Fitting a minibinder to a DUF2190 family protein

The surface this binder covered was a patch of beta strands, largely nonpolar, bordered by loops with backbone groups available for hydrogen bonds. It belonged to our target, a DUF2190 family protein from an unclassified Microbacterium.

The target sequence: MSTGYLPKFNPGAAFTVLATTDITAGRLVTAAGAQSPADSPSVVGVSARTVVTGEHVTVYGGGVQELVAAEPIAIEDLVKAAADGEIAVYTPGTDAPETLLGVALAVGAVGATVPTKFLR

The starting design, a 64-residue minibinder: SREELIEIAIDYVRDFFSQQGFTVRILRVEGSKLIFRLSNGQEVSLDLDDPSSQESIRYFDNQR

Predicted complex (target, then binder):
Amino acid sequence: MSTGYLPKFNPGAAFTVLATTDITAGRLVTAAGAQSPADSPSVVGVSARTVVTGEHVTVYGGGVQELVAAEPIAIEDLVKAAADGEIAVYTPGTDAPETLLGVALAVGAVGATVPTKFLR
Amino acid sequence: SREELIEIAIDYVRDFFSQQGFTVRILRVEGSKLIFRLSNGQEVSLDLDDPSSQESIRYFDNQR
């Protein structure tokens, strides 16, 4: 038997993408370079800064990120993308599995930032 | 070596974006940056000198 424990997690990397919409700092970004719409299956990270369409922006893919709650979030809730690159509660069995982004590490009211661990 | 790191980084990027439903083709290297094209036509870059990217690539390499 292996004598150690090696935690599994989705490591974060900094990618630079070309913005195809205006993006506010701290909002979810899709692989298309857009501020994420609700239920996006293609979120790749969180924008490092506010940019306009046509600018390059760094996005952080993975790790723990501070994300804006579009609805009340409870600690340990699973989350998915909401409109405007915010987060909403992901409901297993209802939401498509490809929309699952991560798990909330704290309670958050609407509009609050919530530390969220990306699961992918 | 730098060439080995580039190969691992390419594999990492392909694995990362395949989880989002995209395929990836490397286009070129510009200094420390790898430039890729996704199957949706978007170009993305990964800077091999970025510490968070280095950590992610290293972790990926250790898991495969």

Every structure and effect here came from a computer prediction of the interface, and none was measured. At the start, the binder's third strand paired with a target strand at Thr16, while its first helix lay against the target's Phe15 and Val44. Each trial altered the best design so far, which I'll call the parent sequence.

The first trial combined F16T and Y59K. Phe16, in the binder's first helix, had rested on the target's Phe15, Val44 and Gly61, and Tyr59, in its second helix, on the target's Lys8. The design ranked lower and was dropped. It could not be placed on the target with confidence. Losing the Phe16 ring was a plausible cause, but the changes weren't separated.

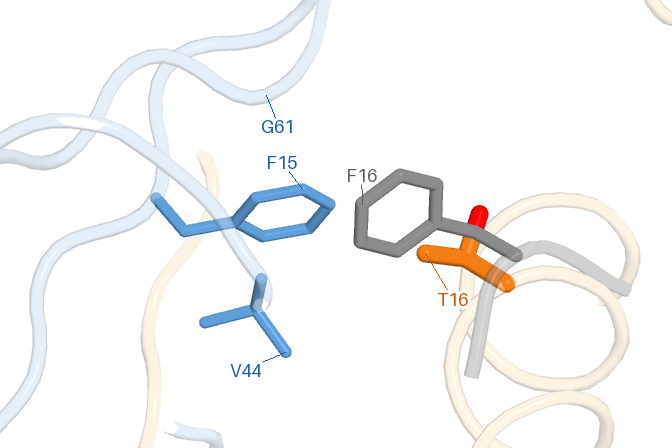
F16T, with the old side chain gray, the new one orange, and target residues Phe15, Val44 and Gly61 blue. Dashes in these pictures mark polar contacts in a single prediction; the text counts only contacts that most of the models share.

Next, F16E alone replaced that same ring on the target's Phe15, Val44 and Gly61. The predicted effect was negative, and again no reliable pose emerged. Both threonine and glutamate are smaller and more polar than phenylalanine, so this nonpolar patch probably needed a large hydrophobic partner.

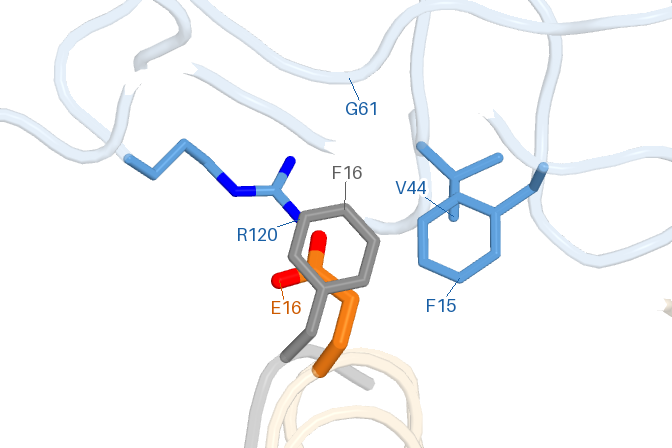
F16E beside the target's Phe15, Val44, Gly61 and Arg120.

The third trial changed two binder loop residues, N40L and D50H. Asn40 had only grazed the target's Ala31 and Ala32, and Asp50 its Ala14. The pair was expected to help, and both entered the parent sequence. Leu40 found no lasting contact, whereas His50 lay against the target's Ala14 and Tyr60 and hydrogen-bonded to the latter. The binder's Phe36 and Val44 also gained contact with the target's Phe15. Histidine looked the likelier contributor, though this trial couldn't establish that.

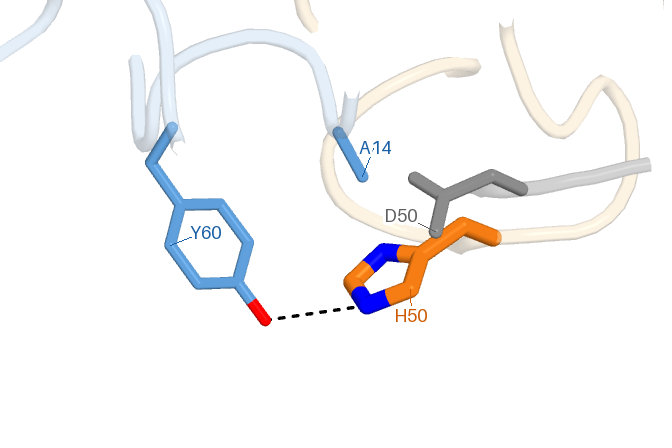
D50H with the target's Ala14 and Tyr60.

Then came Q20R, in the first helix, where glutamine had touched the target's Val44 and hydrogen-bonded to its Arg120. This design ranked higher and became the parent sequence. The new arginine hydrogen-bonded to the target backbone at Val43 and Arg120. Its long reach and hydrogen-bond donors may have outweighed the cost of approaching another positive side chain.

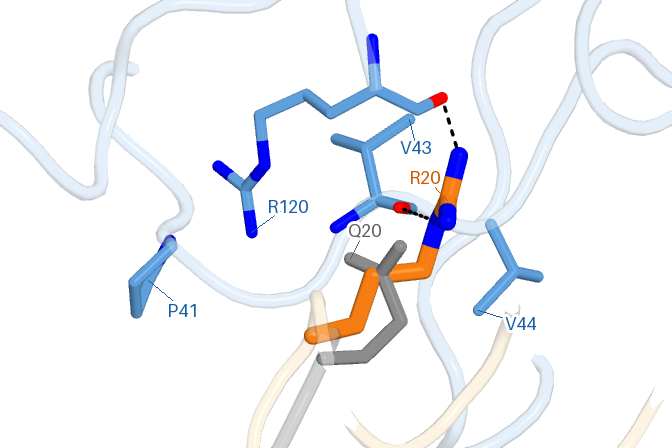
Q20R among target residues Pro41, Val43, Val44 and Arg120.

L40N restored the original loop residue, replacing a leucine that by now leaned on the target's Ala31. The predicted effect was positive, so the asparagine stayed. It now hydrogen-bonded to the backbone of Ala31, and the binder's Gln42 regained a bond to the target's Ala32 backbone. This loop apparently suited a polar partner, which also suggested that D50H had driven the earlier joint gain.

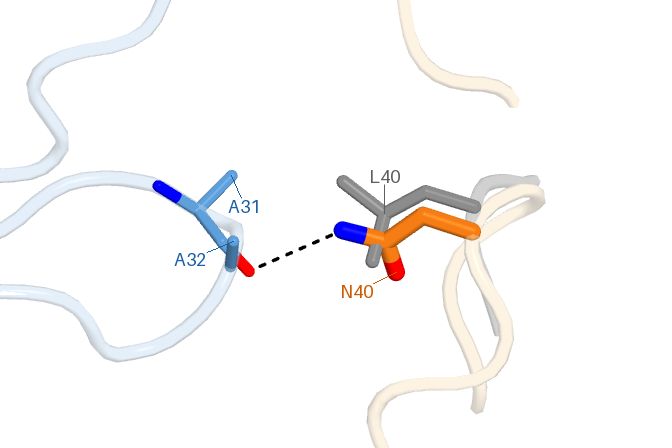
L40N next to the target's Ala31 and Ala32.

At the same position, N40D exchanged the amide bonded to the target's Ala31 for a carboxylate. The result was expected to be a much weaker binder. Aspartate only brushed Ala31 and Ala32, and the binder's Gln42 lost its hold on Ala32. Like leucine, a charged aspartate has no side-chain hydrogen-bond donor, which could explain why asparagine outranked both.

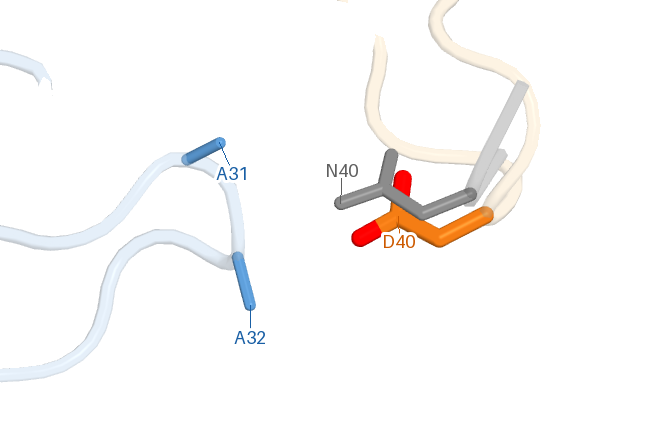
N40D with target residues Ala31 and Ala32.

R20Q and Q42D were tried together. The binder's Arg20 had bonded to the target backbone at Val43 and Arg120, and Gln42, in its third strand, had done so at Leu18 and Ala32. The design ranked far lower, with no trustworthy pose. Undoing the earlier arginine gain probably cost something, and a short acid seemed a poor substitute for Gln42, but their shares were unknown.

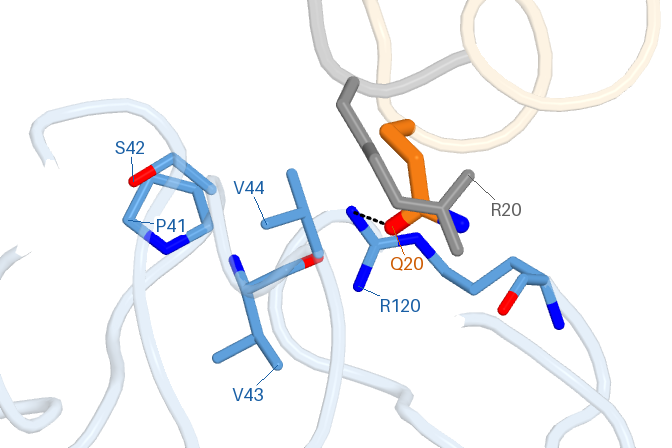
R20Q near the target's Pro41, Ser42, Val43, Val44 and Arg120.

Another pair followed, F17G and N40I. Phe17, in the first helix, had covered the target's Phe15 and Val44, while Asn40 held the backbone of the target's Ala31. These changes were expected to hurt badly. Glycine made no stable contact, and isoleucine touched Ala31 without the hydrogen bond. Lost aromatic packing, a helix loosened by glycine and the missing bond could each have contributed.

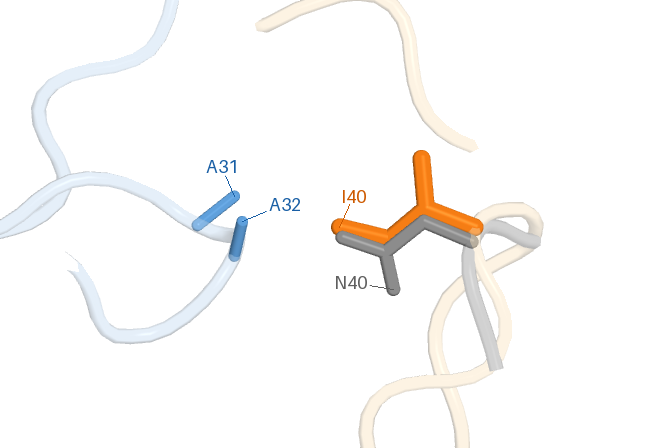
N40I alongside the target's Ala31 and Ala32.

L38Y enlarged a second-strand residue that had just reached the target's Ala31. The predicted effect was strongly negative. Tyrosine did press against Ala31 and bond to its backbone, but the binder's Arg20 lost its bond to the target's Val43, and the binder's Tyr12 left the target's Phe15. Making room for the ring may have disturbed more valuable contacts elsewhere.

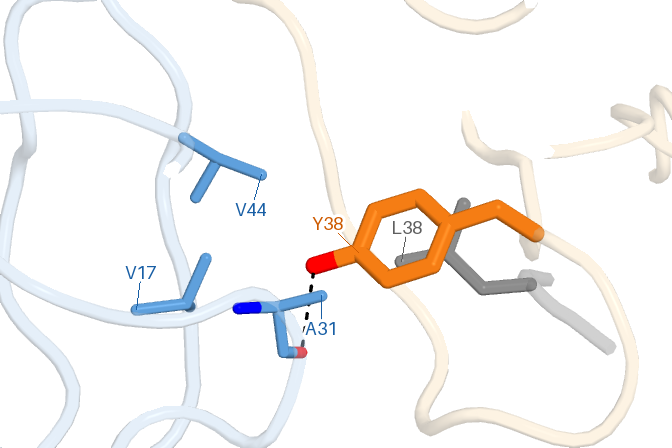
L38Y with the target's Val17, Ala31 and Val44.

In the same strand, F36H replaced a ring that sat against the target's Phe15. This one was expected to be a weaker binder. Histidine kept that contact, although the binder's Gln42 came away from the target's Ala32. A smaller, more polar ring was probably a poorer fit in the hydrophobic cluster.

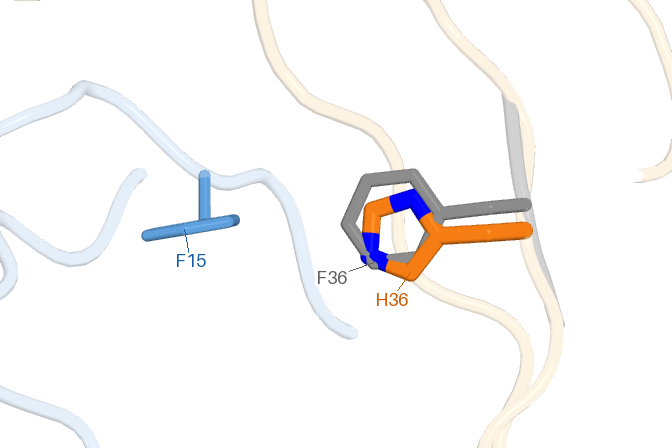
F36H and the target's Phe15.

R20Y returned to the arginine that bonded to the target backbone at Val43 and Arg120. It ranked far below the parent sequence. Tyrosine lay along the target's Ser42, Val43 and Val44 and kept the Val43 bond, but not the one to Arg120. Backbone pairing between the binder's Asp47 and the target's Ala14 also disappeared. Of the residues tried here, only arginine seemed able to bridge both backbone sites.

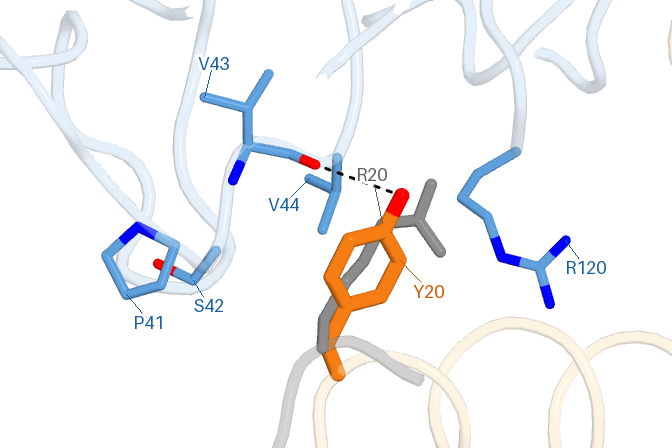
R20Y among the target's Pro41, Ser42, Val43, Val44 and Arg120.

F22V shortened a binder loop residue that had rested on the target's Ala31 and Ser42. The change was expected to help, and it joined the parent sequence. Valine scarcely reached Ala31, but the binder's Leu38 now settled against it, while some contacts elsewhere were lost. Relief of crowding was possible, though the contacts didn't clearly explain the gain.

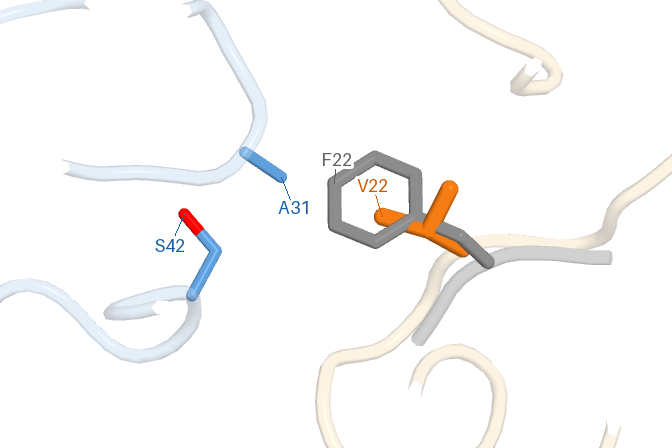
F22V beside target residues Ala31 and Ser42.

The next trial paired K33V, in the second strand, with P51L, in the second helix. Lys33 had skimmed the target's Thr16, and Pro51 had no consistent target contact. The design ranked much lower. Val33 made no lasting contact, while Leu51 met the target's Phe9 and Ala13 in a shifted pose, and the binder's Ser52 lost the target's Pro11 and Gly12. The shift may have been costly, and either change could have caused it.

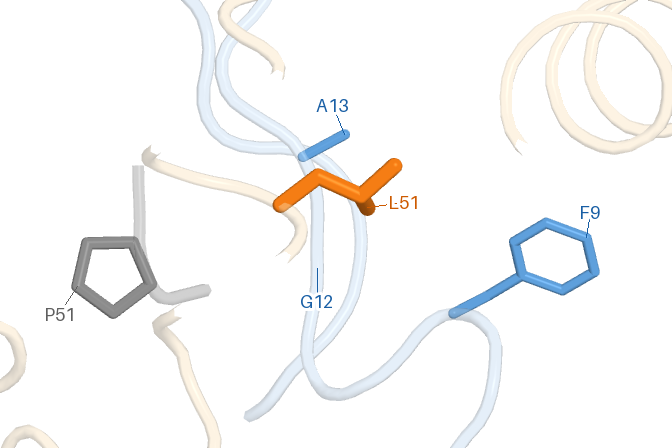
P51L, with the old binder overlaid on the new pose, near the target's Phe9, Gly12 and Ala13.

S56K altered a second-helix serine that had nestled against the target's Ala13 and bonded to its backbone. It was expected to hurt considerably. Lysine touched the target's Asn10, Gly12 and Ala13, but the hydrogen bond was gone, as was the binder's Asp47 pairing with the target's Ala14. This close approach probably called for a small hydroxyl side chain.

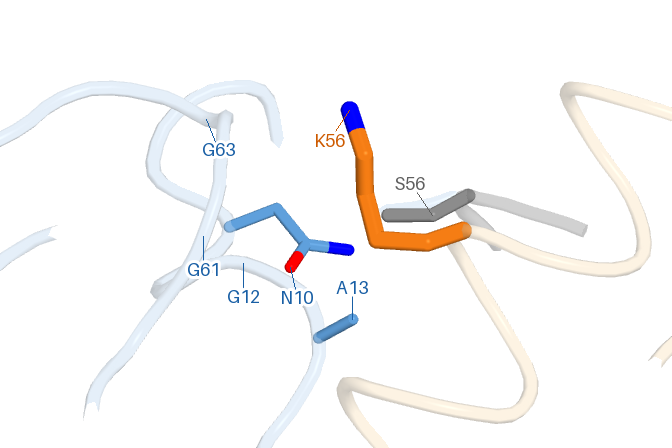
S56K with the target's Asn10, Gly12, Ala13, Gly61 and Gly63.

E43F changed a third-strand glutamate that had only a glancing contact with the target's Thr16. The predicted effect was large and negative. Phenylalanine hardly engaged the target either, yet the binder's Phe36 lost the target's Phe15, and the strand pairing at the binder's Asp47 broke. The local contacts offered little explanation, so the effect may have been indirect.

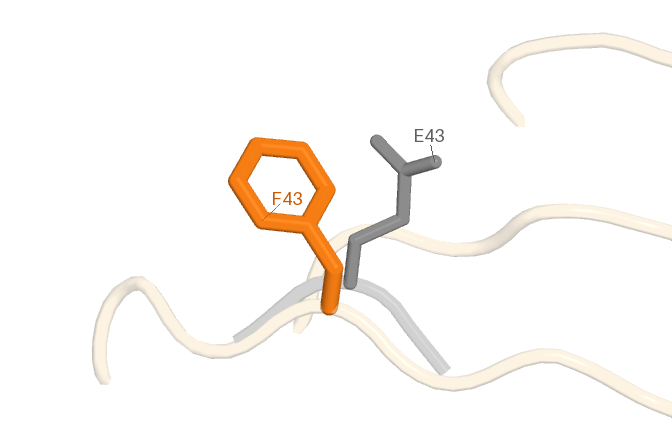
E43F, with no target residue close enough to be drawn.

S52D replaced a second-helix serine that had touched the target's Pro11 and bonded to its Gly12 backbone. This design was expected to be a far weaker binder and was set aside. Aspartate stayed on Pro11 but lost the Gly12 bond, and the binder's Asp47 pairing went too. As at binder position 40, an acid apparently couldn't stand in for a neutral hydrogen-bond donor.

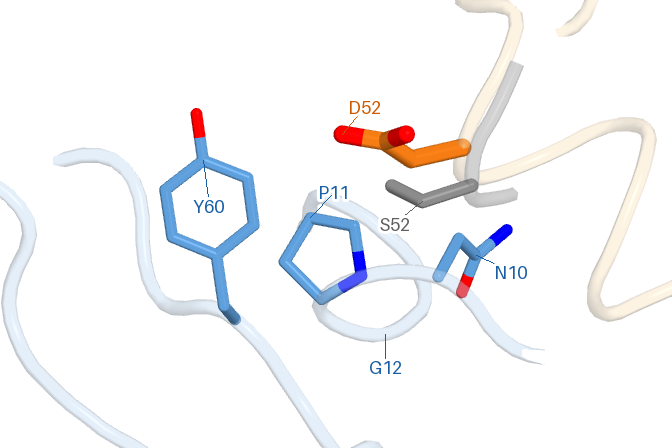
S52D near the target's Asn10, Pro11, Gly12 and Tyr60.

The best design therefore carried Q20R, F22V and D50H. It ranked far higher than the start, and its interface was predicted with confidence.

Its sequence: SREELIEIAIDYVRDFFSQRGVTVRILRVEGSKLIFRLSNGQEVSLDLDHPSSQESIRYFDNQR

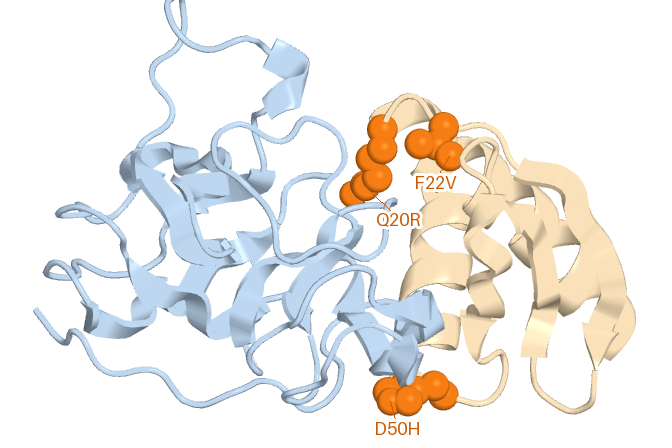
The final complex, with the target pale blue, the binder pale orange, and the Q20R, F22V and D50H side chains as orange spheres.

So what did this target want? The predictions favored a hydrophobic center around its Phe15 and Val44, supplied by the binder's Phe16, Phe17 and Phe36, together with the binder's own Val44 and Leu46. Alongside, the binder's Ser45 and Asp47 paired backbone to backbone with the target's Thr16 and Ala14.

Around that center, they favored binder side chains able to hydrogen-bond to the target backbone: a long arginine at 20, amides at 40 and 42, and small serines at 52, 53 and 56. Valine was preferred to phenylalanine at 22, and histidine probably to aspartate at 50.

The things to avoid were polar replacements for the central rings, acids in place of the donors, and the bulkier residues tried at 38, 43 and 56. Several lower-ranked designs gained contacts, but the predictions generally favored keeping the strand pairing and the surrounding hydrogen bonds intact.